Side-chain swaps in a nanobody against an ANR family transcriptional regulator

The target is an ANR family transcriptional regulator from Enterobacterales: MDKYHQFARIAVKAECDECYLTALQFWQKSIKTKEGYLHREWVNKRIEMCKNKIARKQKNSYQFYAK

The starting nanobody, numbered sequentially along its chain, is: EVQLVESGGGVVQPGGSLRLSCAASGFTIRSYSMYWYRQAAGIERELIASISSRGTAFYVDSVKGRFTISRDNSENTMYLQMNSLRAEDTGLYYCAKDGPGDSDTDTDPFGISLVWGQGTLVTVSS

In silico complex, binder last:
Amino acid sequence: MDKYHQFARIAVKAECDECYLTALQFWQKSIKTKEGYLHREWVNKRIEMCKNKIARKQKNSYQFYAK
Amino acid sequence: EVQLVESGGGVVQPGGSLRLSCAASGFTIRSYSMYWYRQAAGIERELIASISSRGTAFYVDSVKGRFTISRDNSENTMYLQMNSLRAEDTGLYYCAKDGPGDSDTDTDPFGISLVWGQGTLVTVSS
């Protein structure tokens, strides 16, 4: 298993567990591999999704008590 | 307030073991993903292990099989058991929490921010 697939597998599992900082870091590691170029468009979409989930989680904790 | 305090660092010979602790206050660790980062001299701080709120552990290849992340919810403390230590494991070890530092307030405007401890130094030398 090449380095890209090793990192991507971990990133996917971390996303499934909603461990988005772990997922983000492993997606970032995957894009830096020589095979990451082949997957760059998809991986960049995963990176943005993880960043959005992290940002939303941080914002939503404030609004929880307003409801 | 949210606080993390690392302890358990020290000087150890190659092949030795250390157990790091991350005592948490101001939040319940079982509700959040928790992280161990390491920073060696001249290198950016890197994520080496994490544990999700569901209890799933993740490791980078350089520590997999040697380090074990765990938590004790009754002590509100996360641990990193480090076995078979190598010189390249030398560095500052930080624990971190995802999500906000205060459960009632918004987070750091720099985007992705973590609550960090002050770090504990691990030195592996022959």

All structures and effects on binding here come from a model's predictions of the interface, not from measurement.

Q: What does Asp98His + Asp106Glu + Ser113Pro do to the starting nanobody?

A: Predicted binding is weaker, so the start remains the working design. Binder Asp98 had a salt bridge to target Lys57, Ser113 a backbone hydrogen bond to target Gln58, and Asp106 no steady partner. The variant cannot be placed reliably, so the cause stays open.

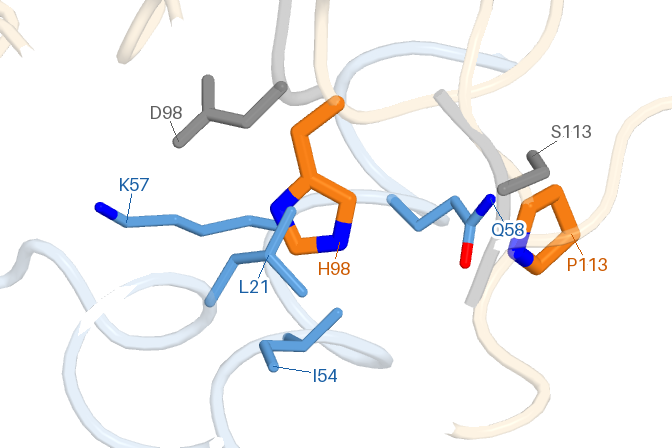
Asp98His and Ser113Pro near target Ile54, Lys57 and Gln58, with old side chains gray, new ones orange and target residues blue. These views use one predicted model apiece and draw its polar contacts as dashes; a bond that most other predictions lack is treated as absent in the text.

Q: How does Tyr35Phe + Asp106Leu fare?

A: It is a predicted loss and is dropped. Tyr35, in CDR1, rested against target Cys19 and Leu21. Phenylalanine keeps the ring without the hydroxyl, which may therefore matter, though the second swap and an uncertain pose blur that inference.

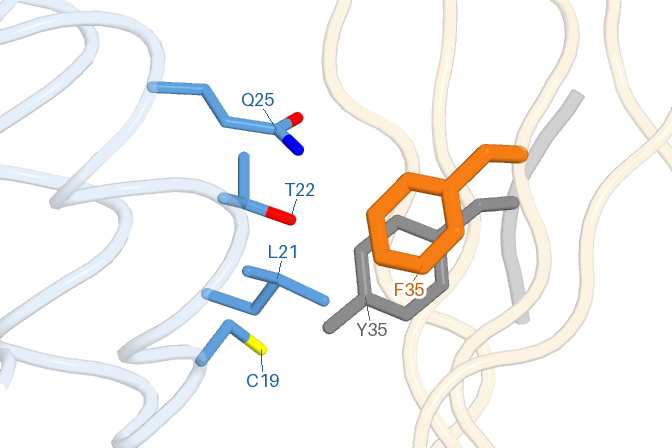
Tyr35Phe beside target Cys19, Leu21, Thr22 and Gln25.

Q: What about Tyr35Met alone?

A: Predicted affinity decreases, and tyrosine stays. The model finds no dependable pose, suggesting that a flexible hydrophobic chain cannot replace the phenol ring against target Cys19 and Leu21.

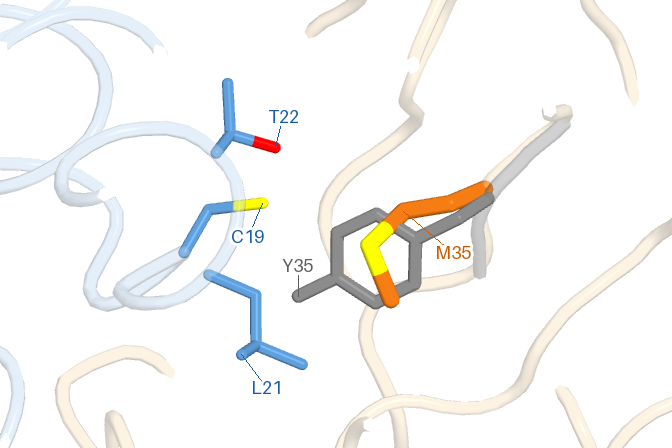
Tyr35Met, laid onto the earlier pose, by target Cys19, Leu21 and Thr22.

Q: What follows from Asp104Ser + Phe110Asp in CDR3?

A: The pair is predicted to stabilize the complex and enters the working design. Neither old residue had a steady contact, nor does Ser104. The pose shifts, and Asp110 just reaches target Lys51. Charge attraction may help, but so faint a contact cannot assign the credit.

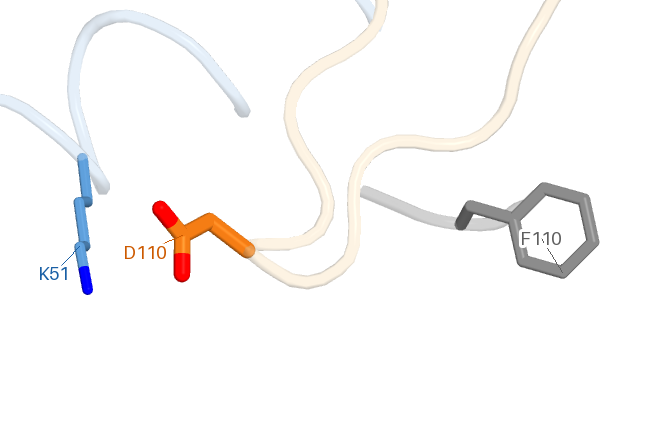
Phe110Asp near target Lys51, with the old binder laid onto the new pose.

Q: How does Tyr35Trp + Ser113Lys compare?

A: Predicted binding is far weaker, and neither swap is kept. No trustworthy arrangement emerges. Tryptophan may be too bulky for the spot by target Cys19 and Leu21, while lysine brings positive charge toward the lysine-rich helix bearing target Gln58.

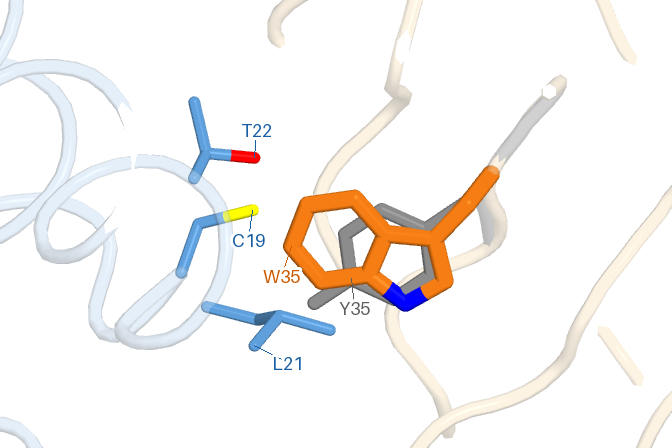
Tyr35Trp, laid onto the earlier pose, by target Cys19, Leu21 and Thr22.

Q: What does Asp98Leu do by itself?

A: Predicted affinity increases, and the swap is kept. In the shifted pose, this CDR3 aspartate only grazed target Lys57. Leucine lies against target Ile54 and Gln58, and binder Gly99 gains a backbone hydrogen bond to that glutamine. This helix face appears to reward nonpolar packing over a poorly engaged charge.

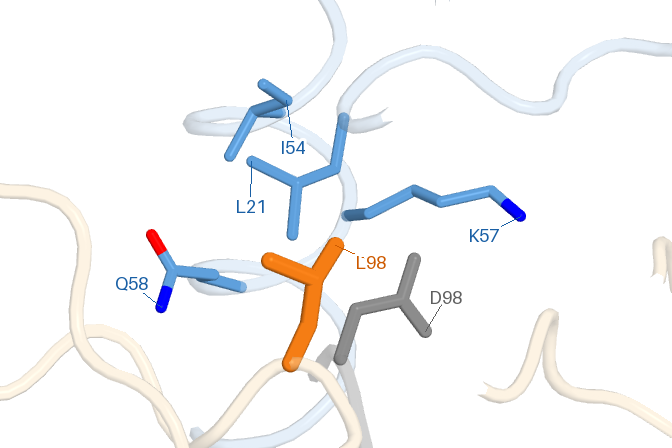
Asp98Leu among target Leu21, Ile54, Lys57 and Gln58.

Q: What is the effect of Ile29Phe + Pro100Gly + Thr105Val?

A: It is a predicted gain, and all three carry forward. Binder positions 29 and 105 have no steady contact before or after. Pro100 brushed target Gln58, and Gly100 also skims target Ser61 and Tyr62. In CDR1, the Ser31 backbone now hydrogen-bonds to target Lys57, while Tyr32 leans on that lysine and bonds to target Ser61. Glycine's flexibility may let the loops settle, though no swap is isolated.

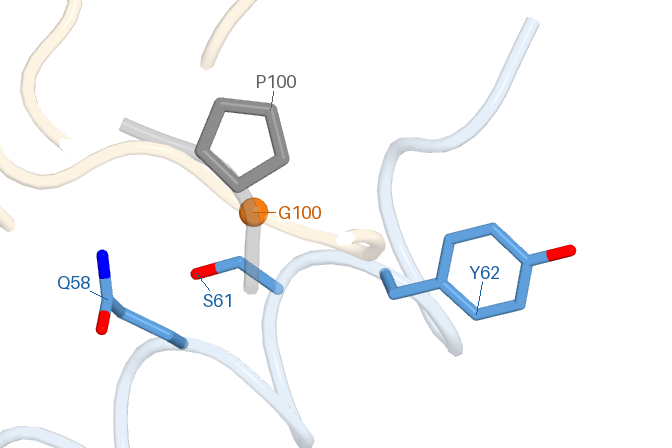
Pro100Gly near target Gln58, Ser61 and Tyr62.

Q: Where does Thr28Ile + Ser113Ala leave things?

A: Predicted binding is about the same, so the working design stands. Ile28 adds a backbone hydrogen bond to target Tyr65, with no evident net benefit. Ala113 retains the backbone bond to target Gln58, which needs no serine hydroxyl.

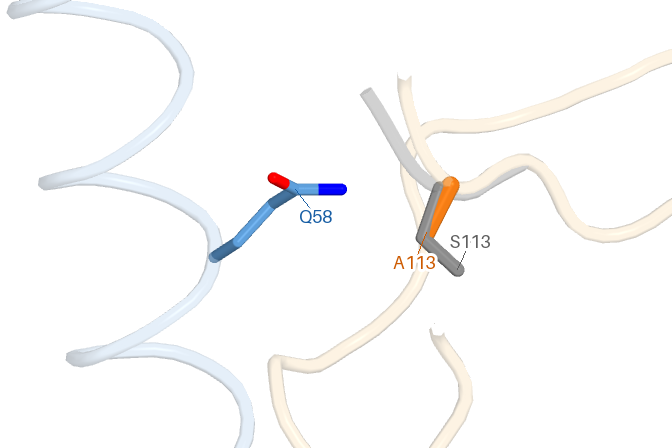
Ser113Ala beside target Gln58.

Q: What happens with Asp110Leu + Gly111Asp?

A: The variant is less likely to bind, by the model, and is set aside. Binder Asp110 had by now settled against target Lys51 in a salt bridge, and leucine loses that contact. Position 111 only grazes target Gln58 either way. Moving the negative charge one residue along apparently cannot replace the pairing.

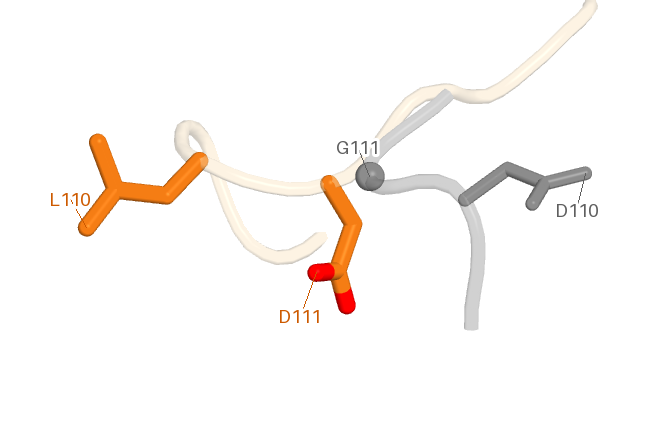
Asp110Leu and Gly111Asp, with the old binder laid onto the new pose and no target residue near enough to draw.

Q: How does Leu98His + Asp106Glu + Ser113Pro turn out?

A: It is a large predicted loss and is discarded. Leu98 lay against target Ile54, Lys57 and Gln58, whereas histidine sits by target Tyr20 and Leu21. Pro113 contacts target Ile54 and Gln58 but loses the backbone bond, plausibly because proline has no amide hydrogen. Glu106 finds no partner. Binder Leu47 gains a backbone bond to target Gln25, but binder Ser31 and Tyr32 lose their hydrogen bonds.

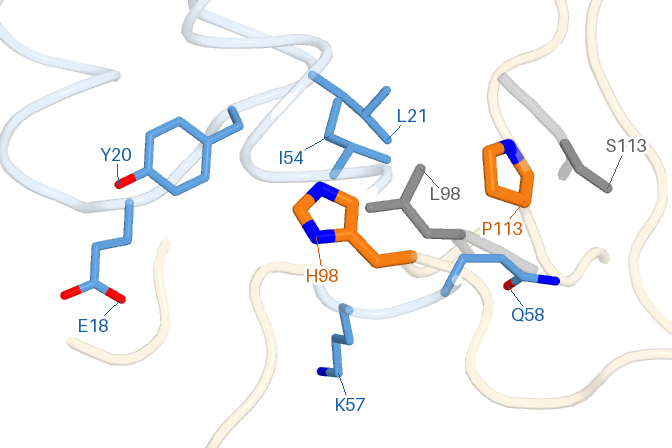
Leu98His and Ser113Pro with target Tyr20, Leu21, Ile54, Lys57 and Gln58.

Q: What comes of Asp102Phe + Pro109Glu + Ser113Ala?

A: Predicted binding is stronger, and this becomes the working design. Asp102 had no steady partner, but Phe102 rests on target Tyr62. Position 109 remains unengaged and Ala113 keeps its backbone bond, while binder Gly99 loses its own and binder Arg54 loosens from target Asp17. Aromatic packing is a plausible source of the gain, though it is not tested alone.

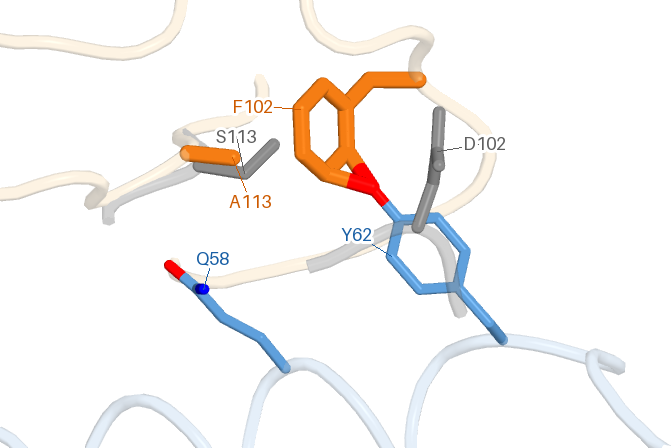
Asp102Phe and Ser113Ala by target Tyr62 and Gln58, with the old binder laid onto the new pose.

Q: And Ser33Thr + Ser52Thr + Phe102Asp?

A: Predicted affinity decreases sharply, so none is kept. Thr33 moves closer to target Cys19. Thr52, in CDR2, still meets that cysteine but loses serine's hydrogen bond to target Asp17, and Asp102 hardly reaches target Tyr62. The binder's CDR1 also lets go of target Lys57. Crowding by the added methyl groups and loss of the ring may both contribute.

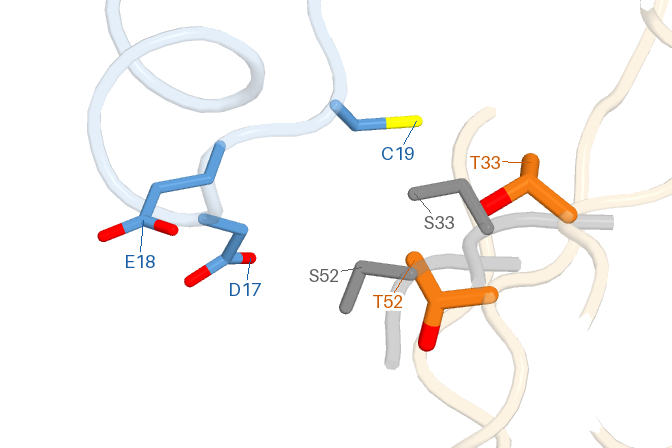
Ser52Thr and Ser33Thr near target Asp17, Glu18 and Cys19.

Q: What does Thr28Pro + Thr56Arg + Phe102Val bring?

A: It is predicted to destabilize the complex greatly and is dropped. Arg56 trades threonine's hydrogen bond to target Asp17 for a salt bridge, Val102 still meets target Tyr62, and Pro28 has no steady contact. Binder Ser52 slips off target Cys19. These contacts do not explain so large a loss, but a new salt bridge clearly guarantees nothing.

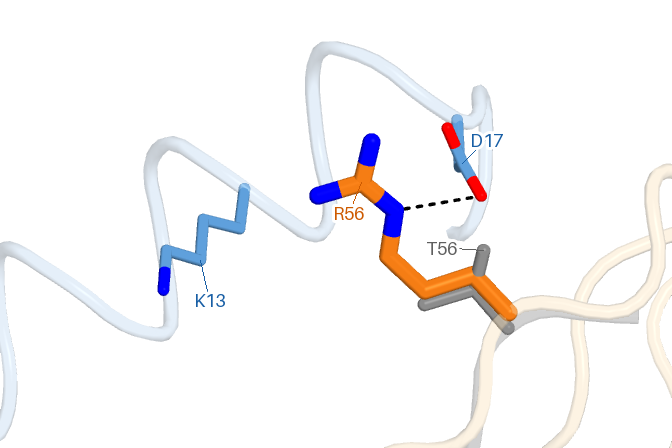
Thr56Arg near target Lys13 and Asp17.

Q: How does the model judge Tyr35Ala + Ser52Asp?

A: Predicted binding is much weaker, and the working design stands. The pose is unresolved. Alanine probably leaves a gap over target Cys19 and Leu21, and aspartate would put a like charge beside target Asp17.

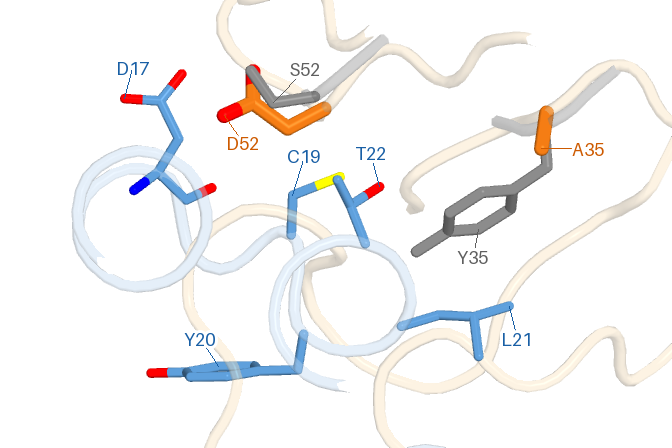
Ser52Asp and Tyr35Ala, laid onto the earlier pose, by target Asp17, Cys19 and Leu21.

Q: What results from Leu98Ile + Phe102Met + Gly111Val?

A: A large predicted loss rules it out. Ile98 adds target Leu21 and Gln58 to leucine's contacts, but Met102 only skims target Tyr62 and Ala66, and Val111 has no steady partner. Binder Asp110 loses its hydrogen bond to target Gln28 and its close fit against target Lys51. Replacing the neighboring glycine may distort the loop, and the missing ring may add to the cost.

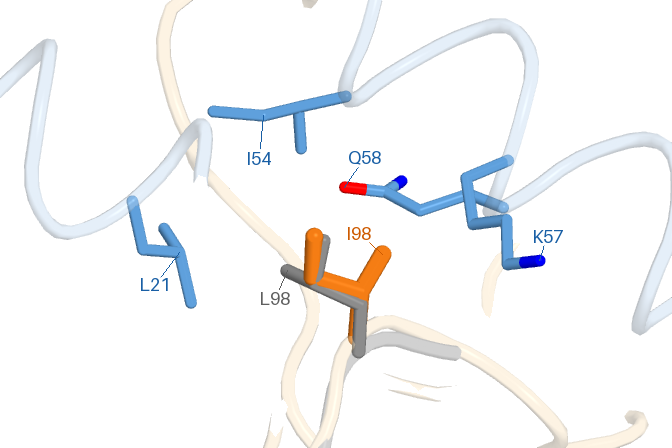
Leu98Ile among target Leu21, Ile54, Lys57 and Gln58.

Q: How does Tyr35Leu + Ser50Thr do?

A: By the model it is far less likely to bind, and it is not adopted. Ser50, in CDR2, hydrogen-bonded to target Thr22. Threonine keeps a hydroxyl but adds bulk, and leucine lacks tyrosine's flat ring. With the binder's placement uncertain, either could be responsible.

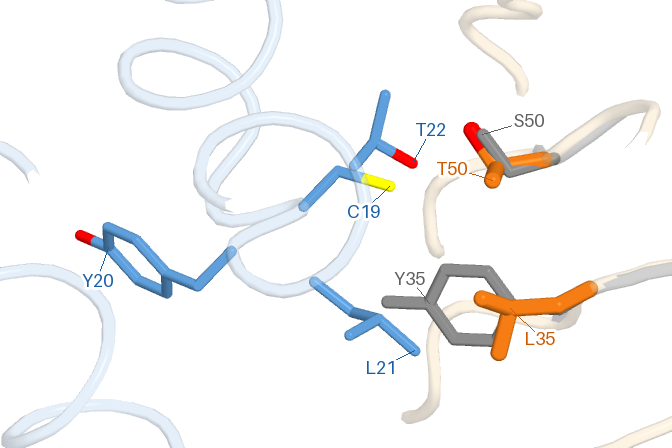
Tyr35Leu and Ser50Thr, laid onto the earlier pose, by target Cys19, Leu21 and Thr22.

Q: What does Ser52Trp + Arg54Tyr + Phe58Met do in CDR2?

A: Predicted affinity decreases steeply, and the swaps are dropped. Phe58 covered target Lys13, Ala14, Cys19 and Thr22, while Arg54 only brushed target Cys16 and Asp17. There is no reliable new pose to inspect, but tryptophan may not fit serine's space, and methionine may cover the ring's patch poorly.

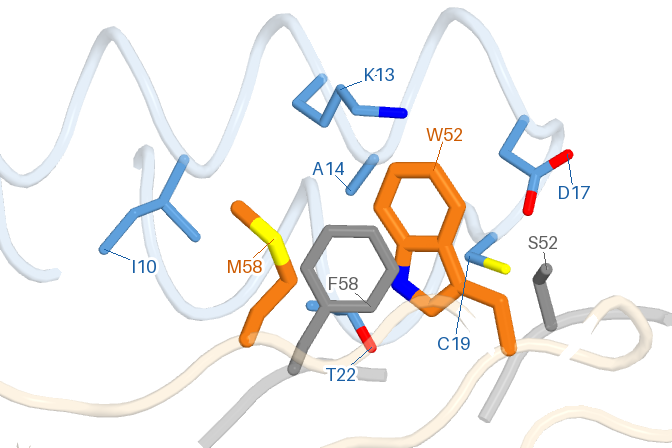
Phe58Met and Ser52Trp with target Lys13, Ala14, Asp17, Cys19 and Thr22.

Q: What about Ser52Thr + Leu98Asp + Gly100Pro?

A: The set is predicted to destabilize the complex severely and is left behind. Leu98 had lain against target Ile54 and Lys57, Gly100 had acquired a backbone hydrogen bond to target Tyr62, and Ser52 bonded to target Asp17. All could be disrupted, though the model cannot settle on a placement.

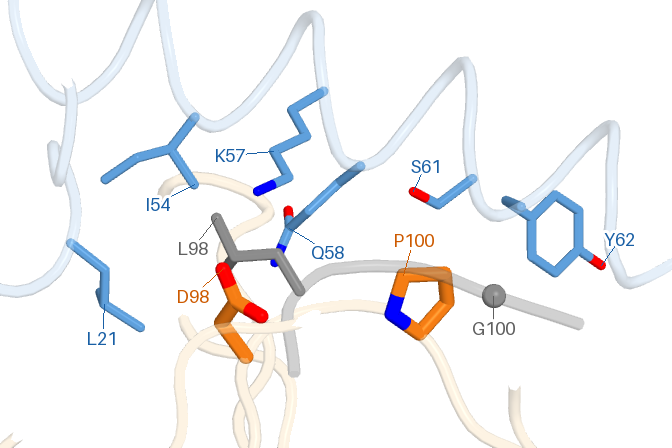
Leu98Asp and Gly100Pro near target Ile54, Lys57, Gln58, Ser61 and Tyr62.

Q: How does Tyr35Gln + Gly100Ser + Leu114Trp fare?

A: Predicted binding is weaker, so the working design is unchanged. Gln35 only grazes target Leu21 and Gln25. Ser100 lies against target Ser61 and Tyr62 without glycine's backbone bond, and Trp114 meets target Leu21 as leucine did. Some contacts appear elsewhere, but binder Ser52 and Thr56 loosen from target Asp17, and binder Phe58 from target Cys19. Tyrosine may help hold that whole patch together.

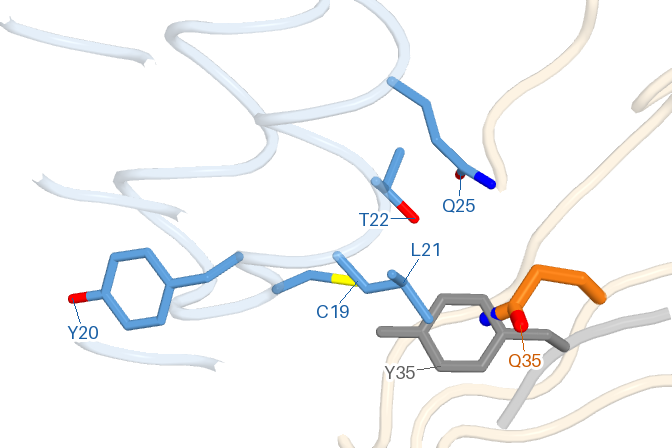
Tyr35Gln by target Cys19, Leu21, Thr22 and Gln25.

The best design overall carries Ile29Phe + Asp98Leu + Pro100Gly + Asp102Phe + Asp104Ser + Thr105Val + Pro109Glu + Phe110Asp + Ser113Ala. Its interface is confidently modelled, and its predicted binding is far stronger than the start's. Its sequence is: EVQLVESGGGVVQPGGSLRLSCAASGFTFRSYSMYWYRQAAGIERELIASISSRGTAFYVDSVKGRFTISRDNSENTMYLQMNSLRAEDTGLYYCAKLGGGFSSVDTDEDGIALVWGQGTLVTVSS

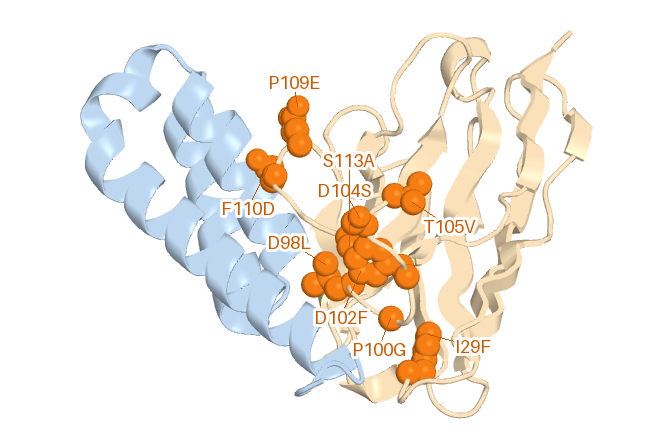
The final complex, with the target pale blue, the binder pale orange and side chains that differ from the start as orange spheres.

Around target Asp17, Cys19, Leu21 and Thr22, the predictions favor keeping binder Tyr35 and Phe58 for aromatic packing, and Ser50, Ser52 and Thr56 as small hydrogen-bonding side chains. Hydrophobic binder Ile112 and Leu114 complete the cover of target Leu21.

Along the target stretch from Lys51 to Tyr62, they favor a binder with aspartate at 110 facing the lysine, leucine at 98 against target Ile54 and Lys57, glycine at 100, and phenylalanine at 102 against the tyrosine. Serine or alanine at binder 113 preserves the backbone bond to target Gln58, while binder Ser31 and Tyr32 hold target Lys57 and Ser61.

The predictions disfavor replacing binder Tyr35, enlarging or charging position 52, putting a polar residue at 98 or proline at 113, and giving up Phe102, Asp110 or Gly111. Only Tyr35Met and Asp98Leu are tested singly, so the other preferences are inferred from combined swaps and modelled contacts.